# Designing a nanobody against barrier-to-autointegration factor

The target was barrier-to-autointegration factor: MSSTSKKHRNFIAEPIRGKRVTELPGIGETLGERLSGRGYNTADKVLGQYLVMDRDRRSFERFLRKNCNANSKQVSDCYNGLDTWSKEFL

The starting nanobody, numbered sequentially along its chain, was: EVQLVESGGGLVQPGGSLTLSCAASGFTISDFLTAWYRQAPGKKRELVAYINSDGFTGYMKSVKGRFTISRDNAKNSVYLQMNSLRAEDTAVYYCAAIDLDYNPVYWGQGTLVTVSS

Predicted starting complex, target first:
Amino acid sequence: MSSTSKKHRNFIAEPIRGKRVTELPGIGETLGERLSGRGYNTADKVLGQYLVMDRDRRSFERFLRKNCNANSKQVSDCYNGLDTWSKEFL
Amino acid sequence: EVQLVESGGGLVQPGGSLTLSCAASGFTISDFLTAWYRQAPGKKRELVAYINSDGFTGYMKSVKGRFTISRDNAKNSVYLQMNSLRAEDTAVYYCAAIDLDYNPVYWGQGTLVTVSS
Repeated sequence: MSSTSKKHRNFIAEPIRGKRVTELPGIGETLGERLSGRGYNTADKVLGQYLVMDRDRRSFERFLRKNCNANSKQVSDCYNGLDTWSKEFL
Repeated sequence: EVQLVESGGGLVQPGGSLTLSCAASGFTISDFLTAWYRQAPGKKRELVAYINSDGFTGYMKSVKGRFTISRDNAKNSVYLQMNSLRAEDTAVYYCAAIDLDYNPVYWGQGTLVTVSS
């Protein structure tokens, strides 16, 4: 299992196009399968949700808990990855 | 030369409808995450709706159920159908194409929508 720090560093260093949802920090196979079952099978779809929620951390947390039952660490890792990526690439 | 051109803005009464269009030239719009943003006077620009390369769509909460984003690949265009318009929808609406590979966001010049009785 890759460390979240390594996954975070890899994620923020690369373009997001074509990445599977499991390439998001904090999102492993189990959460990825749940998100994919709800239609969020690529990382850019989750980025889209982060953006339409106006980058609001609490709204994004509710989205992840509702759609894949992420715990607080998984939510934090995913949010921080998207926030950092969007600041570098958007 | 890359260009996005919005059209369809105007003055409409509350409860009315408008269709905004965003025509792209110089690139294939379906390769991008394409979004409608809006900015009201004194407020920050906010993302209203998006459509990604495989047609997946998302909406901000206040417009969900009233607005529909769509894409016509043959016309290289993205649309925003706005129904049940409210005064708080008054804003300049911008089309944006987000290049998820190379980090420039292409922007149109904007089209004004005014919802007023």

All structures and binding outcomes here came from computational prediction, and none was measured experimentally.

## 1. p.Asn52Arg

The starting nanobody served as the first template, meaning the best design so far. Its CDR2 residue Asn52, changed here to arginine, had hydrogen-bonded to target Asp44. Applied to the template, p.Asn52Arg was predicted to disfavor binding strongly.

No reliable binding pose emerged. Arginine might have paired with target Asp44, but its length and a positive charge near target Lys45 may have outweighed that attraction. The change was dropped.

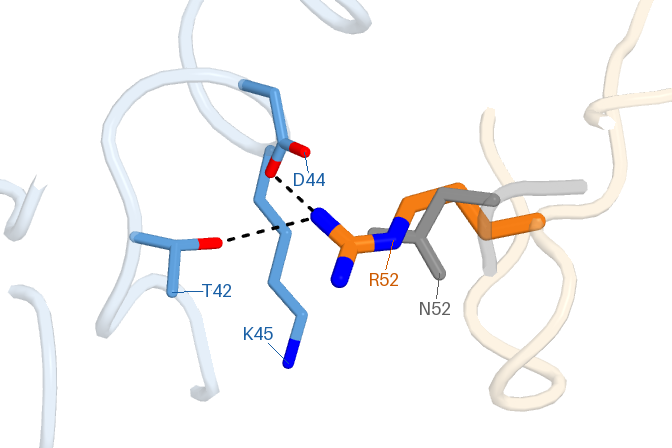
Binder p.Asn52Arg beside target Thr42, Asp44 and Lys45, with the old side chain gray, the new one orange and target residues blue. In every panel, a dashed line is a polar contact in that particular model; some don't hold up in repeat predictions, and the text doesn't count them.

## 2. p.Phe32Trp + p.Phe56Tyr + p.Tyr59Val + p.Asn103Thr

Binder Phe32 and Tyr59 had grazed target Arg17 and Val52, respectively, while binder Phe56 lay against target Gly39, Tyr40 and Lys45. Binder Asn103 had touched target Phe89 and hydrogen-bonded to the backbone of target Glu88, Phe89 and Leu90. With all four replaced, affinity was estimated to be far lower than the template's.

The complex could not be modelled with confidence, and no single change could be blamed. The template stood.

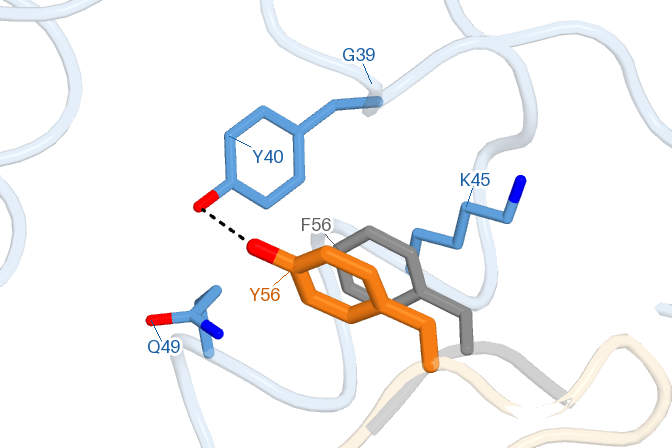
Binder p.Phe56Tyr with target Gly39, Tyr40, Lys45 and Gln49.

## 3. p.Asn52Leu

Binder Asn52, the hydrogen-bond partner of target Asp44, became leucine, similar in size but nonpolar. In the prediction, engagement with the target intensified greatly.

Leu52 packed against target Asp44 and Lys45. Elsewhere, binder Lys44 lost its salt bridge to target Asp54, binder Tyr50 its hydrogen bond to the target Lys45 backbone, and binder Phe56 its contact with target Gly39. Even charged residues offer hydrocarbon surface, and covering it was probably worth more than the lost interactions. This candidate became the template.

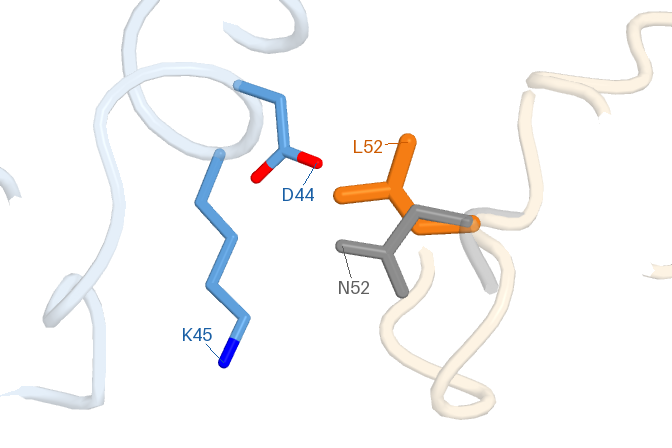
Binder p.Asn52Leu with target Asp44 and Lys45.

## 4. p.Ile98Phe

In the binder's CDR3, Ile98 had only brushed target Leu90 and was enlarged to phenylalanine. The computed verdict for binding was impairment.

Phe98 did rest against target Leu90, and binder Asp101 gained contact with target Pro15, so the contacts did not explain the loss. A rigid ring may have fitted the space poorly. Isoleucine stayed.

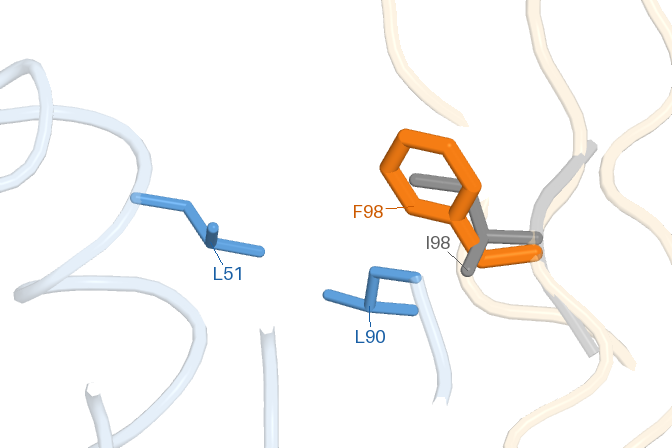
Binder p.Ile98Phe near target Leu51 and Leu90.

## 5. p.Leu100Tyr

Binder Leu100, in CDR3, had packed against target Ile16 and Asp44 and shared a backbone-to-backbone hydrogen bond with that isoleucine. With tyrosine in its place, the target was expected to be held more weakly.

Tyr100 touched target Ile16, Arg17 and Asp44 and hydrogen-bonded to the aspartate, but the backbone pairing disappeared. Accommodating the ring probably disturbed the main chain. The change was not kept.

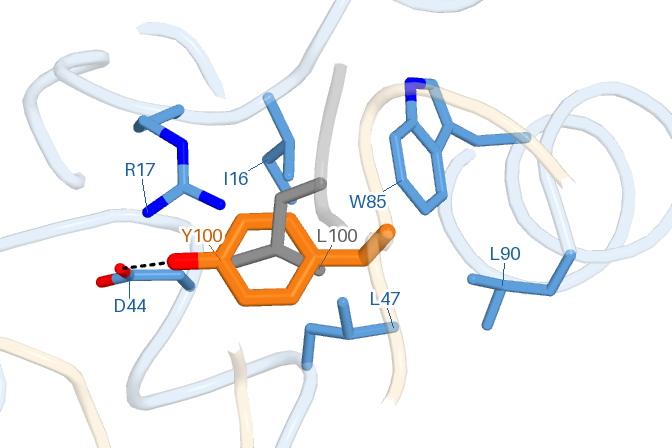
Binder p.Leu100Tyr among target Ile16, Arg17, Asp44 and Trp85.

## 6. p.Val105Pro

Val105, in the binder's CDR3, had made no persistent target contact. Applied to this binder, p.Val105Pro was predicted to be beneficial for binding.

Pro105 settled against target Leu90. Binder Asp99 and Leu100 gained backbone hydrogen bonds with target Arg17, while binder Asp101 traded packing on that arginine for target Pro15. Both aspartates lost their salt bridges to the arginine. Proline restricts backbone motion and may have steadied a loop shape suited to main-chain pairing. This became the template.

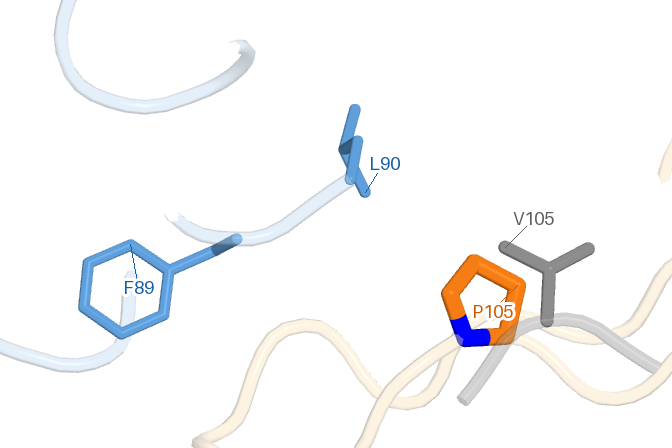
Binder p.Val105Pro beside target Phe89 and Leu90.

## 7. p.Tyr50Ser + p.Asp54Tyr + p.Gly58Trp + p.Leu100Ile

Binder Tyr50 had covered target Gly48 and Val52 and hydrogen-bonded to target Gln49. Binder Asp54 had formed a salt bridge with target Lys45, and binder Gly58 had skimmed target Gln49 and Val52. Binder Leu100 had engaged target Ile16, Arg17 and Asp44. Together, the four changes were predicted to disfavor binding strongly.

No dependable pose was found. Several established interactions had been put at risk at once, so the causes could not be separated. None of the changes was retained.

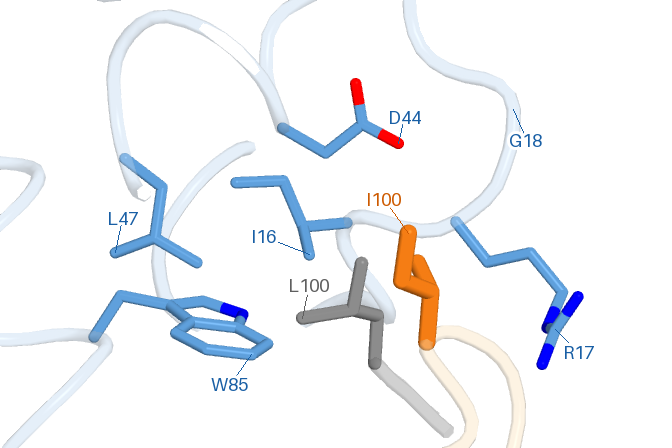
Binder p.Leu100Ile, laid onto the earlier design's pose, near target Ile16, Arg17, Asp44 and Trp85.

## 8. p.Leu52His

Histidine replaced binder Leu52, which had rested on target Asp44 and Lys45. The variant's affinity was estimated to be much lower than the template's.

His52 kept that packing and hydrogen-bonded to both the side chain and backbone of target Asp44. Binder Phe56 regained target Gly39, and binder Asp101 its salt bridge to target Arg17. Contacts alone did not explain the result. Stripping water from a polar ring may have cost more than the new bonds repaid, consistent with leucine also outperforming asparagine. Leucine remained.

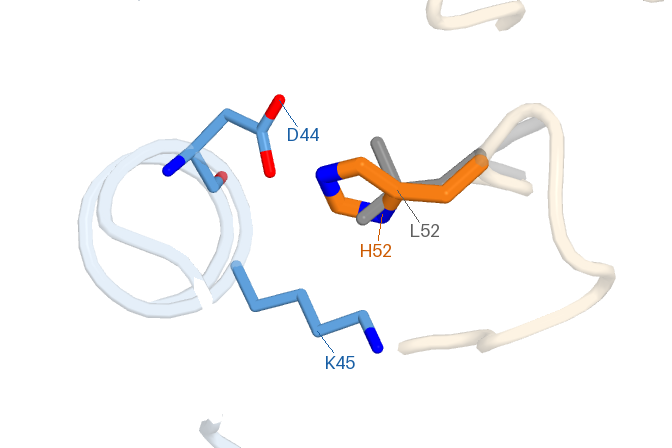
Binder p.Leu52His with target Asp44 and Lys45.

## 9. p.Leu100Asp

Binder Leu100 had paired its backbone with target Ile16 and Arg17 while packing against both and against target Asp44. With aspartate there, modelled engagement faded sharply.

Asp100 formed a salt bridge with target Arg17, hydrogen-bonded to the backbone of target Ile16 and Arg17, and touched target Pro15 and Trp85. However, the main-chain pairing was gone, as was binder Asp99's backbone bond to target Arg17. Complementary charge apparently could not replace that arrangement and leucine's nonpolar packing. The template was unchanged.

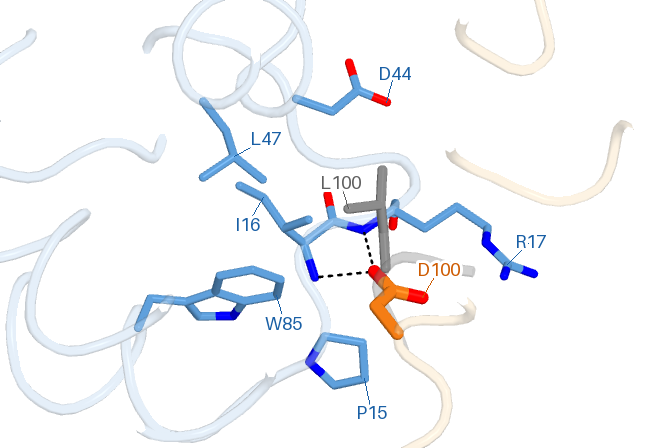
Binder p.Leu100Asp among target Pro15, Ile16, Arg17, Asp44 and Trp85.

## 10. p.Tyr102Arg

Tyr102, in the binder's CDR3, had lain against target Pro15 and Phe89. When arginine was introduced, the computed verdict was essentially no change.

Arg102 retained contact with target Phe89 but not Pro15. Its long side chain may have stood in for part of the ring, suggesting that an aromatic residue was not essential here. With no clear gain, tyrosine stayed.

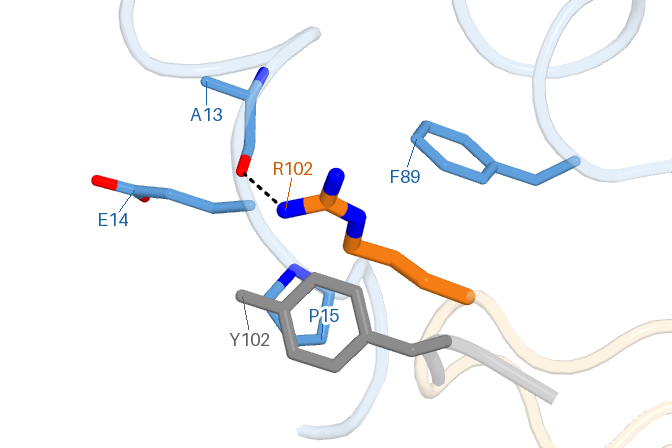
Binder p.Tyr102Arg near target Ala13, Glu14, Pro15 and Phe89.

## 11. p.Leu100Trp

Binder Leu100, in contact with target Ile16, Arg17 and Asp44, was exchanged for tryptophan. The target was predicted to be held far more weakly.

Trp100 reached widely, touching target Ile16, Asp44, Leu47, Leu51, Trp85 and Leu90, and binder Asp99 and Asp101 recovered salt bridges to target Arg17. Yet position 100 lost its main-chain pairing, and binder Asp31 and Asp99 lost their backbone bonds to that arginine. Broader packing seemed a poor trade for backbone alignment, and the change was discarded.

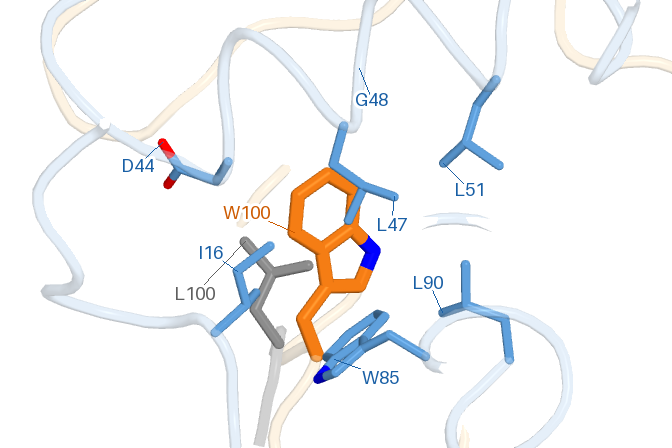
Binder p.Leu100Trp among target Ile16, Asp44, Leu47, Leu51, Trp85 and Leu90.

## 12. p.Leu52Asp + p.Tyr59Lys + p.Ile98Met + p.Asp101Leu

Binder Leu52 had covered target Asp44 and Lys45, and binder Tyr59 had lightly touched target Val52. Binder Ile98 and Asp101 had rested on target Leu90 and Pro15, respectively. The combined changes were predicted to be highly detrimental to binding.

The pose shifted. Binder Asp52 bridged to target Lys45 but sat near the like charge of target Asp44. Binder Met98 reached target Leu47, Trp85 and Leu90, while binder Lys59 remained peripheral and Leu101 found no lasting partner. Hydrogen bonds to target Gln49 and Arg17 were lost. Repulsion may have contributed, although this candidate isolated no cause. The template stood.

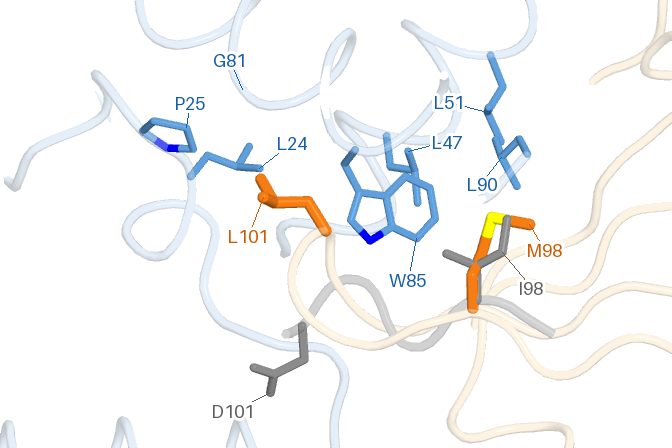
Binder p.Asp101Leu + p.Ile98Met, with the old binder laid onto the new pose, near target Leu24, Pro25, Leu47, Trp85 and Leu90.

## 13. p.Ile98Leu

Binder Ile98, packed against target Leu90, became its isomer leucine. Applied to the template, this change was modelled as roughly binding-neutral.

Leu98 kept the same partner. Moving the branch point apparently mattered little when size and hydrophobicity were preserved. Isoleucine was retained.

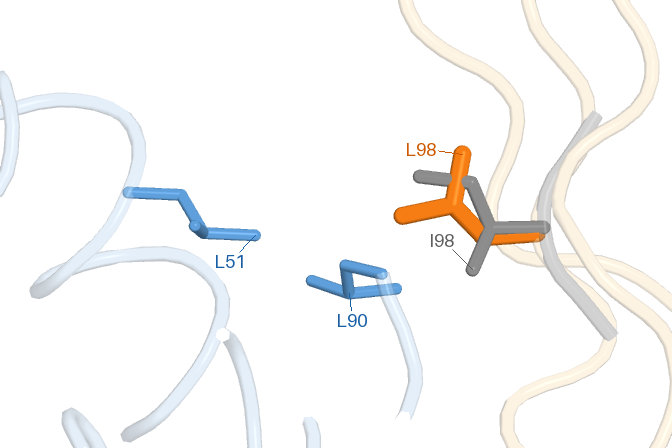
Binder p.Ile98Leu near target Leu51 and Leu90.

## 14. p.Thr28Ala + p.Ile29Val + p.Leu33Phe + p.Asp101Glu

The binder's CDR1 residues Thr28, Ile29 and Leu33 had lacked stable target contacts, while its Asp101 had touched target Pro15. With all four changed, affinity was estimated to be higher than the template's.

Binder Ala28 and Val29 still had no regular partners, but Phe33 lay against target Gly48. Binder Glu101 kept the contact with target Pro15 and added packing and a salt bridge with target Arg17. Glycine leaves helix surface open for a ring, and glutamate reaches farther than aspartate. Either could have helped, but neither was tested alone. All four changes entered the template.

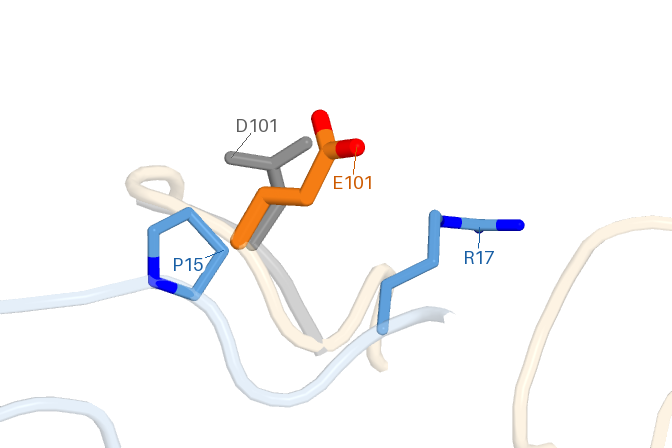
Binder p.Asp101Glu with target Pro15 and Arg17.

## 15. p.Leu100Tyr

In the updated template, binder Leu100 still paired with the backbone of target Ile16 and Arg17 and touched target Asp44. With tyrosine substituted, predicted engagement faded.

Tyr100 again hydrogen-bonded to target Asp44 and lost the main-chain pairing, while binder Glu101 stopped packing against target Arg17. A similar result in two backgrounds strengthened the inference that leucine supported the loop's fit. Leucine stayed.

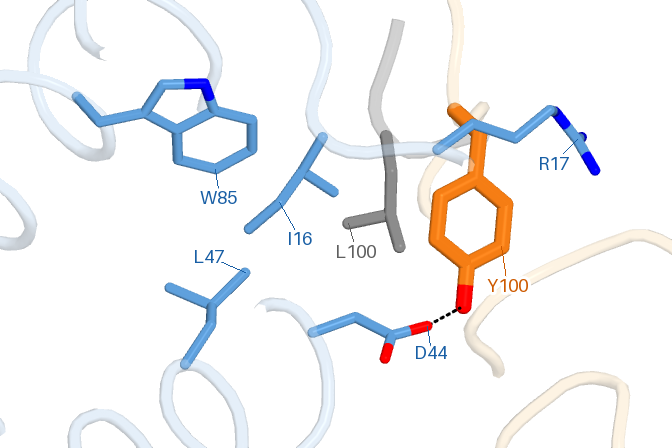
Binder p.Leu100Tyr among target Ile16, Arg17, Asp44, Leu47 and Trp85.

## 16. p.Pro104Ile

Pro104, in the binder's CDR3, had made only glancing contact with target Phe89. For isoleucine at this position, the computed verdict was impairment.

Ile104 had no consistent partner. Binder Leu100 and Asn103 gained contact with target Trp85, and the latter also with target Phe89. However, binder Asp99 lost its backbone bond to target Arg17, and binder Glu101 lost its salt bridge there and its contact with target Pro15. The proline probably mattered by shaping CDR3, and it was kept.

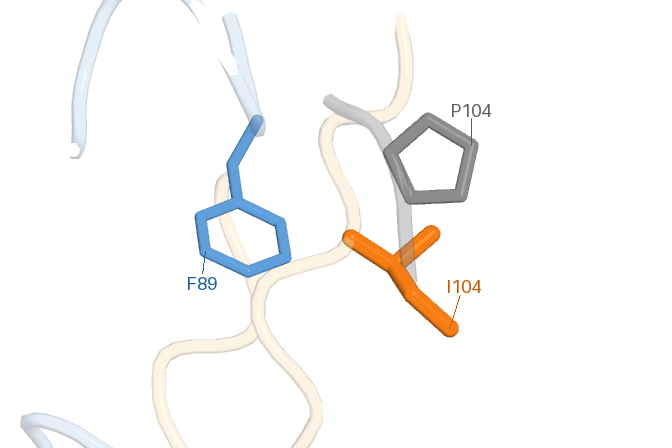
Binder p.Pro104Ile beside target Phe89.

## 17. p.Ile98Met

Binder Ile98, resting on target Leu90, became methionine, this time as a lone change. The target was expected to be held about equally tightly.

Met98 preserved that contact, and binder Leu100 additionally touched target Trp85. The site seemed to accept medium-sized nonpolar chains more readily than phenylalanine. Methionine alone was therefore an unlikely explanation for candidate 12, although the backgrounds differed. The template was unchanged.

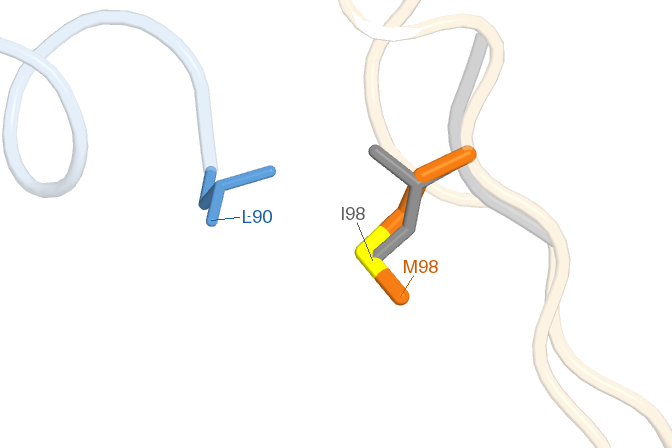
Binder p.Ile98Met beside target Leu90.

## 18. p.Tyr50Thr

Tyr50, in the binder's CDR2, had lain across target Gly48 and Val52 and hydrogen-bonded to target Gln49. Shortening it to threonine was predicted to be detrimental to binding.

Thr50 merely grazed target Val52. Although it also carried a hydroxyl, it probably lacked the reach to make the hydrogen bond or cover the helix. Tyrosine remained.

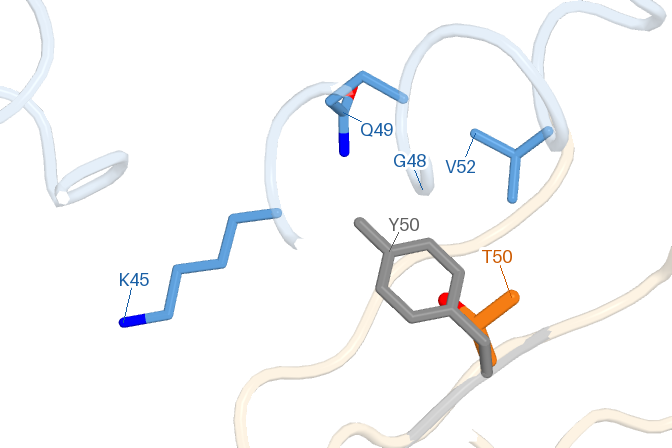
Binder p.Tyr50Thr near target Lys45, Gly48, Gln49 and Val52.

## The final design and what the predictions favored

Candidate 14 was the best overall, with predicted binding far better than the starting nanobody's and a confidently modelled interface. It carried p.Thr28Ala + p.Ile29Val + p.Leu33Phe + p.Asn52Leu + p.Asp101Glu + p.Val105Pro.

Its sequence was: EVQLVESGGGLVQPGGSLTLSCAASGFAVSDFFTAWYRQAPGKKRELVAYILSDGFTGYMKSVKGRFTISRDNAKNSVYLQMNSLRAEDTAVYYCAAIDLEYNPPYWGQGTLVTVSS

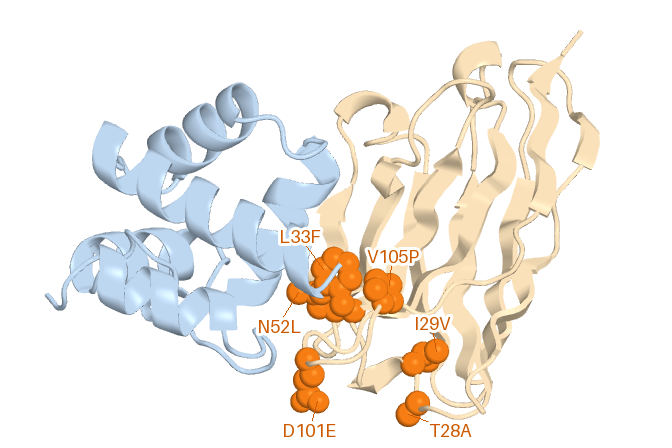
The whole final complex, with the target pale blue, the binder pale orange and side chains that differ from the start as orange spheres.

At the target's Pro15–Arg17 loop, the predictions favored backbone hydrogen bonds, made by binder Asp31, Asp99 and Leu100. Leucine at position 100 outperformed tyrosine, tryptophan and aspartate, each of which lost the main-chain pairing. Binder Glu101 supplied a salt bridge to target Arg17 while leaving that pairing intact, though its individual benefit was untested.

Along the target's helical surface from Asp44 to Val52, they favored nonpolar and aromatic coverage. Binder position 52 did much better with leucine than with asparagine, histidine or arginine, and position 50 preferred tyrosine to the shorter threonine. Binder Phe33, Leu47 and Phe56 added packing, and binder Asp54 paired with target Lys45, but none of these was varied alone.

Near target Phe89 and Leu90, they favored isoleucine, leucine or methionine over phenylalanine at binder position 98, and prolines at binder positions 104 and 105. Binder position 102 accepted either tyrosine or arginine.

The predictions argued against polar or charged residues at binder position 52, rings at positions 98 and 100, and negative charge at position 100. Extra contacts often accompanied weaker predicted binding, especially when they came at the expense of CDR3's backbone fit.